The target is acyl carrier protein from Actinomycetes: MDKTELRLDELKRIMRECGAEDAAGLDGDVLDVPFKELGLDSLAVMEIGARVERDYGVEMPDDVMDKLQTPRETLDFVNHRLPAA

The starting antibody Fv, numbered sequentially along each chain, is: VH: QVQLVQSGAEVKKPGASVKVSCKASGYTFTDYAMHWVRQAPGQGLEWIGYILLSSVFPYYNQKFKNRVTMTRDTSTSTAYMELSRLRSEDTAVYYCAREGKSGGDNIRGLDIWGQGTTLTVSS VL: DIQMTQSPSSLSASVGDRVTITCKASQSVNFKGVNLLNWYQQKPGKAPKLLIYAASNLQSGVPSRFSGSGSGTDFTLTISPVQAEDFATYYCQQGNHDPYTFGAGTKLELK

This is the structural model for those sequences.
């Protein structure tokens, strides 16, 4: 895993793969849009977290996953955990 | 010059709450995570949690998760930590500390510390 | 939680000595080749001061007589030569796993 930053475009791809139903709804600025307004229920959000943990090696505890509501929060949490290359 | 200045000492009774402030200066406040760490008398350092200041996302040590709240005010560059339902074992010096960066990336270490705020909890 | 074991808990040294303090993590603190292990100095009544980050990088403004080494789970802080102002307690800290955890400290006493 040579990933040093989770970018919004990669997070959008993961969101589509984990069940976001409206791909056109993800094409705009979604950074501060809550996941549930993007069509992602709590199981989908947990799957996003599991995918990010696997791909980036960042621990994504269940209590953090319960608090993450937006793509911005997700990017900030994950990228804070990724140290310098 | 980069510094963190904390609010003054507090004396509280068991069951009360305390709110400690930490004012940052000399750097872009929201670019760095702010951590809180405490030290009981004669003891080592204990990590309480951090807050990501751009997204206002706190993450707490599970030991404190039901009693601690971390917030911030960007207009004054001030971080806050509130601890509730105090007990005598919460007597400690409480530090705010900035997580440092090297080459724009987080070092996962605390490069700037406030002077500490002494909390005494006694009956 | 990752447990950080420092040894010794205290030691005495003379000015000019070489001092080595060790820190062992209960799990690896290596993240993709970076050892997320930091060292701090704390003098009585003062906040801790960062000395070493990422196991071996000297923080700006810290004298070169301080150095860090190690990887994975086993780390050392070396002070050579010890100066009178180095009387303090030294802590290691890992930042690879939440919660961040600190060692119990090593008190360096001069003489």
């Amino acid at each position: 895993m040579d990933k040093t930053e989770l970018r919004l475009d990669e997070l959008k791809r993961i969101m589509r793969e984990c069940g976001a139903e409206d791909a056109a709804g993800l094409d705009g600025d979604v950074l501060d849009v809550p996941f549930k307004e993007l069509g992602l229920d709590s199981l989908a959000v947990m799957e996003i977290g599991a995918r990010v943990e696997r791909d980036y090696g960042v621990e994504m505890p269940d209590d953090v996953m319960d608090k993450l509501q937006t793509p911005r929060e997700t990017l900030d949490f994950v990228n804070h955990r990724l140290p310098a290359a | 010059q980069v510094q963190l200045v904390q609010s003054g000492a507090e004396v509280k009774k068991p069951g009360a709450s305390v709110k400690v402030s930490c004012k940052a200066s000399g750097y872009t406040f929201t670019d760095y995570a702010m951590h809180w760490v405490r030290q009981a008398p004669g003891q080592g350092l204990e990590w309480i949690g951090y807050i990501l200041l751009s997204s206002v996302f706190p993450y707490y040590n599970q030991k404190f998760k039901n009693r601690v709240t971390m917030t911030r005010d960007t207009s004054t560059s001030t971080a806050y930590m509130e601890l509730s339902r105090l007990r005598s074992e919460d007597t400690a010096v409480y530090y705010c500390a900035r997580e440092g960066k090297s080459g724009g990336d987080n070092i996962r270490g605390l490069d700037i510390w406030g002077q500490g705020t002494t909390l005494t909890v006694s009956s | 939680d990752i447990q950080m074991t420092q040894s010794p808990s205290s030691l005495s040294a003379s000015v000019g000595d070489r001092v080595t303090i060790t820190c062992k993590a209960s799990q690896s603190v290596n993240f993709k080749g970076v050892n997320l292990l930091n060292w701090y100095q704390q003098k009585p009544g003062k906040a801790p001061k960062l000395l070493i980050y990422a196991a071996s990088n000297l923080q700006s403004g810290v004298p070169s007589r301080f150095s860090g080494s190690g990887s994975g789970t086993d780390f050392t802080l070396t002070i050579s030569p010890v100066q009178a102002e180095d009387f303090a307690t030294y802590y290691c800290q890992q930042g690879n796993h939440d919660p961040y955890t600190f060692g119990a400290g090593t008190k360096l006493e001069l003489k």

All structures and effects on binding described here are computed predictions, not laboratory measurements.

Trial 1 applies heavy-chain Arg108Glu and light-chain Phe31Tyr to the starting design, the current lead. Arg108 hydrogen-bonds to target His80 and lies against the similarly charged Arg81, while Phe31 touches target Gly57, Leu82 and Pro83. The variant ranks far lower. With no reliable pose, the cause is unclear, but offering target Arg81 an opposite charge does not rescue this pair.

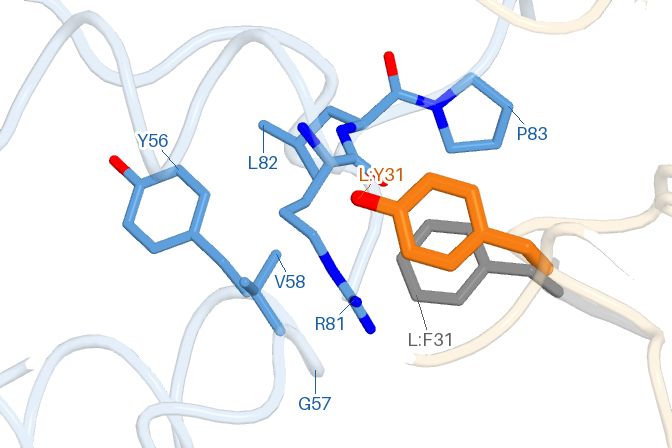
Light-chain Phe31Tyr is overlaid on the earlier pose near target Gly57, Leu82 and Pro83, with the old side chain gray, the new orange and the target blue. Throughout, dashed lines are the polar contacts of just the one model drawn; the description keeps to bonds found in a majority of the models.

Trial 2 combines heavy-chain Ser55Gly and light-chain Lys32Leu. Ser55 touches target Glu73 and hydrogen-bonds to Asp76; Lys32 bonds to the target backbone at Met1 and Tyr56. The pair is predicted to diminish binding greatly. Its placement is uncertain, plausibly because neither replacement can form side-chain hydrogen bonds.

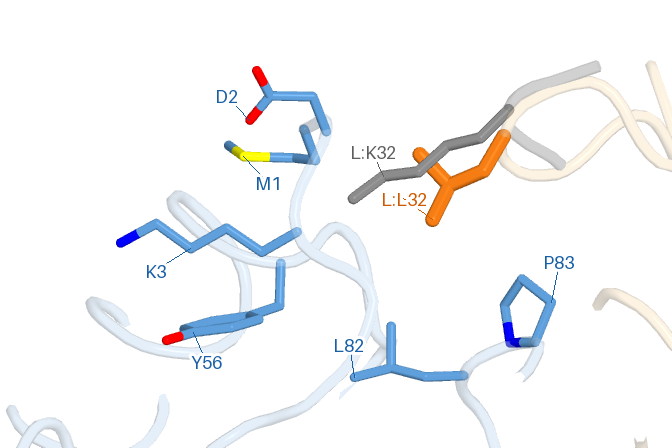
Light-chain Lys32Leu is shown with target Met1 and Tyr56.

In trial 3, heavy-chain Ser55Asp alters the same serine, and light-chain His97Tyr replaces a hydrogen-bond partner of target Glu59. The calculation strongly disfavors them. No dependable pose emerges, though repulsion between the new aspartate and target Glu73 and Asp76 could contribute.

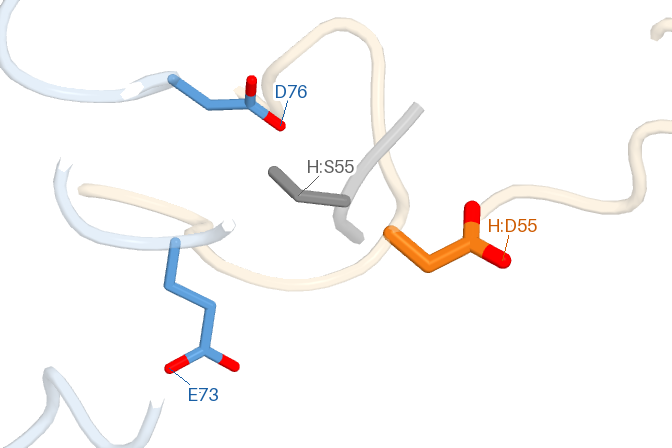
Heavy-chain Ser55Asp is overlaid on the earlier pose beside target Glu73 and Asp76.

Trial 4 makes heavy-chain Ala33Gln and Asn106Tyr. Ala33 grazes target His80, whose backbone hydrogen-bonds with Asn106. This design ranks much lower, and its contacts cannot be trusted. Larger side chains may crowd that histidine.

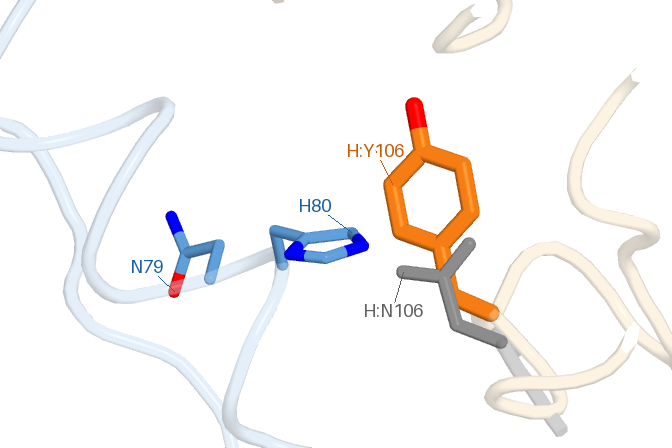
Heavy-chain Asn106Tyr appears with target Asn79 and His80.

Trial 5 tries light-chain Lys32Val and Leu36Val, replacing the lysine that reaches the target backbone and a leucine resting on target Pro83. Binding is predicted to diminish sharply. The pose is unresolved, but valine may be too short for either role.

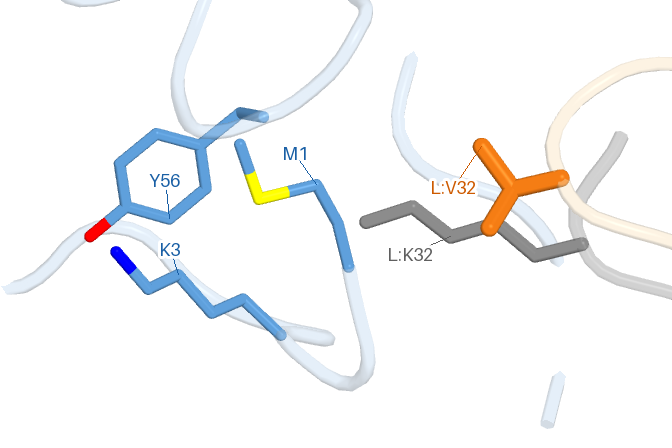
Light-chain Lys32Val is drawn with target Met1, Lys3 and Tyr56.

Trial 6 pairs heavy-chain Ser102Met with light-chain Asn96Glu. Ser102 only brushes target Ala84, and Asn96 has no consistent partner. The ranking is essentially unchanged, so the starting design remains the current lead. Methionine also just brushes Ala84, while the glutamate approaches the acidic target Glu59 without an evident net cost.

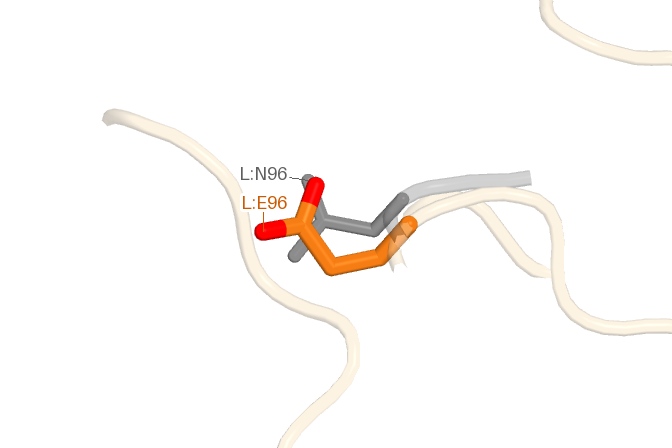
Light-chain Asn96Glu is shown with no target residue close enough to draw.

Trial 7 introduces heavy-chain Ser54Pro and Pro58Thr in CDR-H2, where the old residues skim target Asp76 and Lys67, respectively. The variant ranks higher and becomes the current lead. Pro54 remains marginal, but Thr58 hydrogen-bonds to target Lys67 through both backbone and side chain. Heavy-chain Tyr59 gains a hydrogen bond to target Asp63, while heavy-chain Arg108 loses its bond to His80. Threonine's hydroxyl offers a plausible explanation, though relocating the proline may also shape the loop.

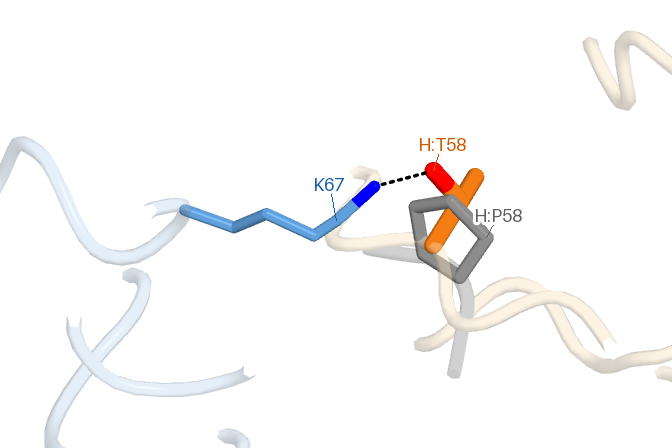
Heavy-chain Pro58Thr is shown beside target Lys67.

Trial 8 tests heavy-chain Asp105Asn and light-chain His97Ser. In the current lead, Asp105 lacks a stable contact and His97 bonds to target Glu59. Predicted binding stays about level, and neither edit is kept. Asn105 lies against target Ala84 and hydrogen-bonds to its backbone, whereas Ser97 loses the Glu59 bond. A gain and a loss may cancel.

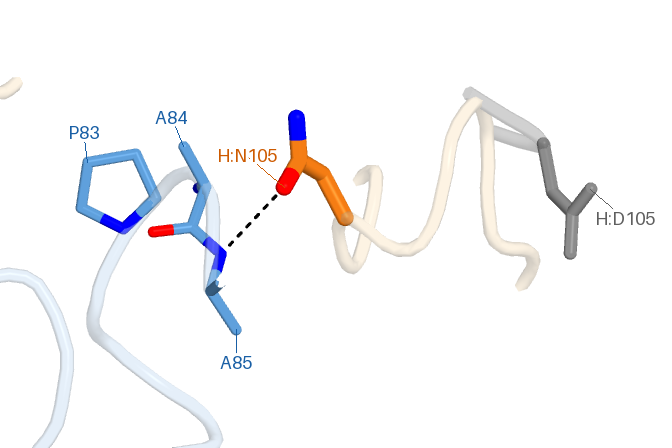
Heavy-chain Asp105Asn appears near target Pro83, Ala84 and Ala85, with the old binder overlaid on the new pose.

Trial 9 makes heavy-chain Ser55Thr and Phe57Leu. Ser55 now touches target Arg72 and bonds to Asp76 through backbone and side chain; Phe57 covers target Lys67, Leu68 and Phe77. The pair is disfavored by the calculation. Thr55 retains only the side-chain bond, Leu57 keeps the same neighbors, and heavy-chain Tyr59 loses its bond to target Asp63. Those losses, or leucine's smaller surface, may outweigh contacts gained at target His80, Pro83 and Ala84.

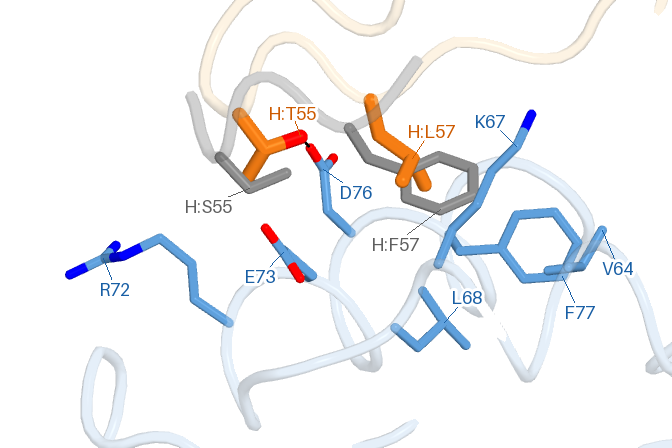
Heavy-chain Ser55Thr and Phe57Leu are drawn with target Lys67, Leu68, Asp76 and Phe77.

Trial 10 brings heavy-chain Leu52Phe and Tyr59Arg. Leu52 nestles against target Asp76, Phe77 and His80, and Tyr59 against target Asp63 and Val64. The result ranks far lower, without a credible pose. Phenylalanine may be too bulky here, and arginine may substitute poorly for a flat ring.

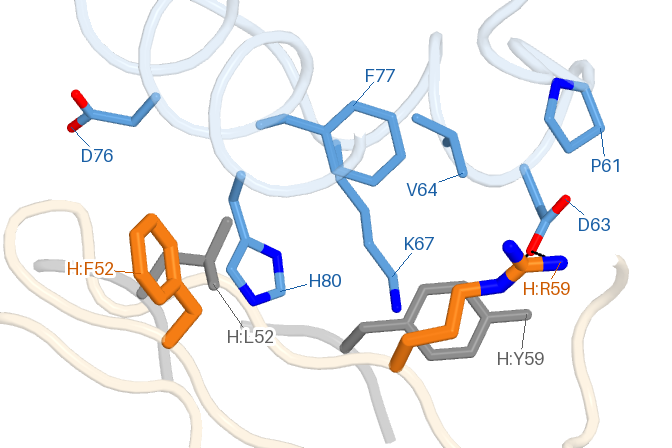
Heavy-chain Leu52Phe and Tyr59Arg appear with target Asp63, Val64, Phe77 and His80.

Trial 11 joins heavy-chain Tyr50Arg with Phe57Leu, replacing rings that rest on target His80 and the Leu68 patch, respectively. The edits are predicted to diminish binding severely. The geometry is uncertain, but losing both aromatic surfaces could undermine packing.

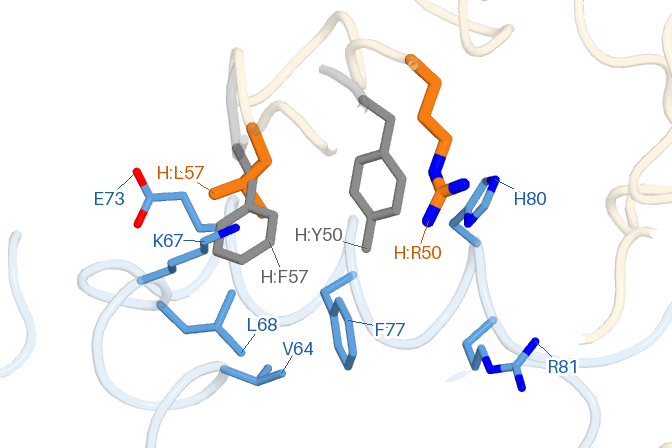
Heavy-chain Tyr50Arg and Phe57Leu are shown with target Leu68, Phe77 and His80.

Trial 12 combines heavy-chain Tyr50Asn and Arg108Asp. Tyr50 contacts target His80, while Arg108 lies along target Arg81 and bonds to its backbone. The calculation heavily disfavors this variant and cannot place it reliably. Short polar side chains may sacrifice more packing than charge attraction can repay.

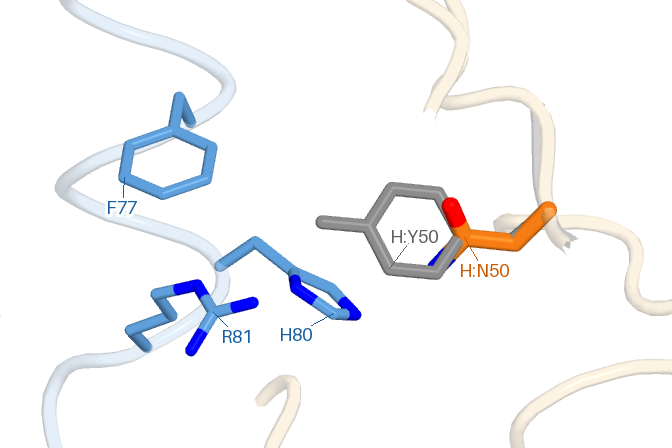
Heavy-chain Tyr50Asn is drawn near target Phe77, His80 and Arg81.

Trial 13 couples heavy-chain Asp105Asn with Arg108Leu, changing the unengaged aspartate and the arginine beside target Arg81. The pair is predicted to boost binding and is carried into the current lead. Asn105 bonds to the backbone of target Leu82 and touches Pro83 and Ala84; Leu108 settles against target His80, Arg81 and Pro83. Heavy-chain Asn106 and light-chain Val34 and Leu36 also gain contacts along the target's tail. Leucine probably preserves packing while removing repulsion, although no variant separates its effect from the asparagine's.

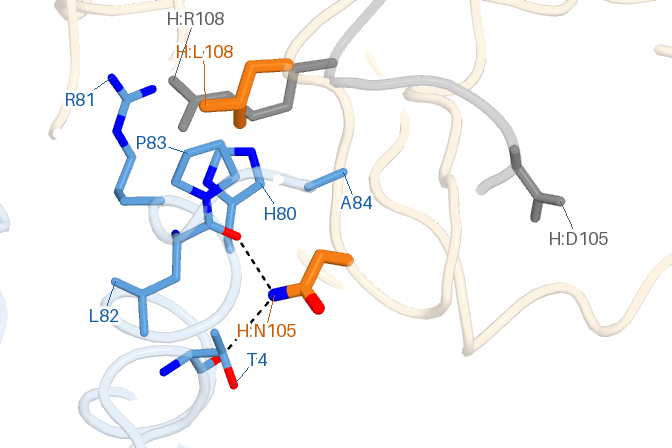
Heavy-chain Asp105Asn and Arg108Leu appear along target His80 through Ala84.

Trial 14 makes heavy-chain Phe57His and Asn105Tyr. Phe57 sits on target Lys67, Leu68 and Phe77, and Asn105 holds the target's tail. The variant ranks far below the current lead and has no trustworthy pose. Histidine may be too polar for that patch, and tyrosine too large to reproduce asparagine's hydrogen bond.

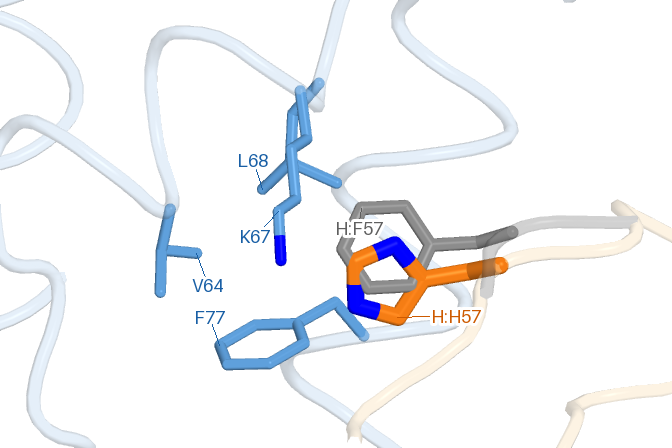
Heavy-chain Phe57His is shown with target Val64, Lys67, Leu68 and Phe77.

Trial 15 introduces heavy-chain Tyr50Trp and light-chain Lys32Arg. Tyr50 touches target His80, and Lys32 bonds to the backbone of target Tyr56. Favored by the calculation, this variant becomes the current lead. Trp50 spans target Phe77 and His80, while Arg32 touches target Asp2 and bonds to the backbones of Lys3 and Tyr56. Heavy-chain Pro54 also settles onto target Asp76. The broader ring and arginine's extra hydrogen-bond donors may both help.

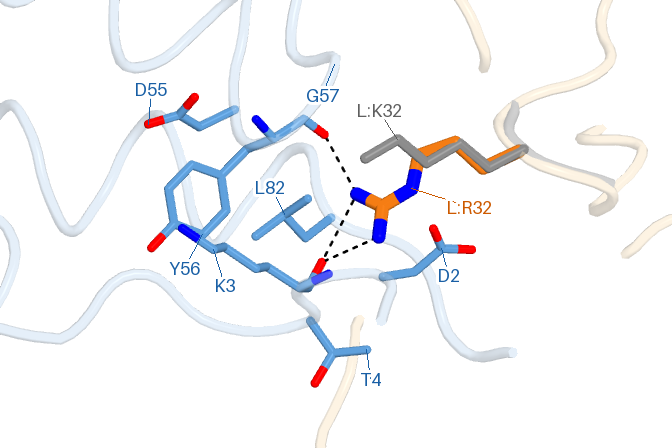
Light-chain Lys32Arg is drawn with target Asp2, Lys3 and Tyr56.

The best design overall ranks far higher than the start. It carries heavy-chain Tyr50Trp, Ser54Pro, Pro58Thr, Asp105Asn and Arg108Leu, plus light-chain Lys32Arg.

Its sequence is: VH: QVQLVQSGAEVKKPGASVKVSCKASGYTFTDYAMHWVRQAPGQGLEWIGWILLPSVFTYYNQKFKNRVTMTRDTSTSTAYMELSRLRSEDTAVYYCAREGKSGGNNILGLDIWGQGTTLTVSS VL: DIQMTQSPSSLSASVGDRVTITCKASQSVNFRGVNLLNWYQQKPGKAPKLLIYAASNLQSGVPSRFSGSGSGTDFTLTISPVQAEDFATYYCQQGNHDPYTFGAGTKLELK

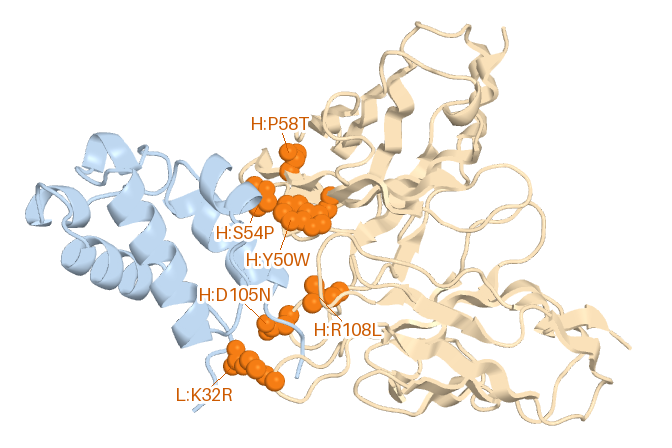
The final complex shows the target in pale blue and the binder in pale orange, with side chains that differ from the start as orange spheres.

Against this target, the predictions favor a nonpolar center: heavy-chain Trp50, Leu52, Phe57 and Leu108 covering target Leu68, Phe77, His80 and Pro83. Around it, they favor neutral hydrogen-bonding residues, with heavy-chain Ser55, Thr58 and Tyr59 meeting target Asp76, Lys67 and Asp63, and heavy-chain Asn105 and Asn106 holding the tail's backbone. Heavy-chain Glu99 bonds to target His80. Light-chain Phe31 and Leu36 add packing on target Pro83, while light-chain Arg32 supplies a long donor to the target backbone. Light-chain His97 and Asp98 pair with target Glu59 and Arg81.

Because edits come in pairs, the warnings are tentative. The predictions argue against acids at heavy-chain 55 and 108, smaller or more polar replacements for the rings at heavy-chain 50 and 57, bulky rings at heavy-chain 52, 105 and 106, and aliphatic residues at light-chain 32.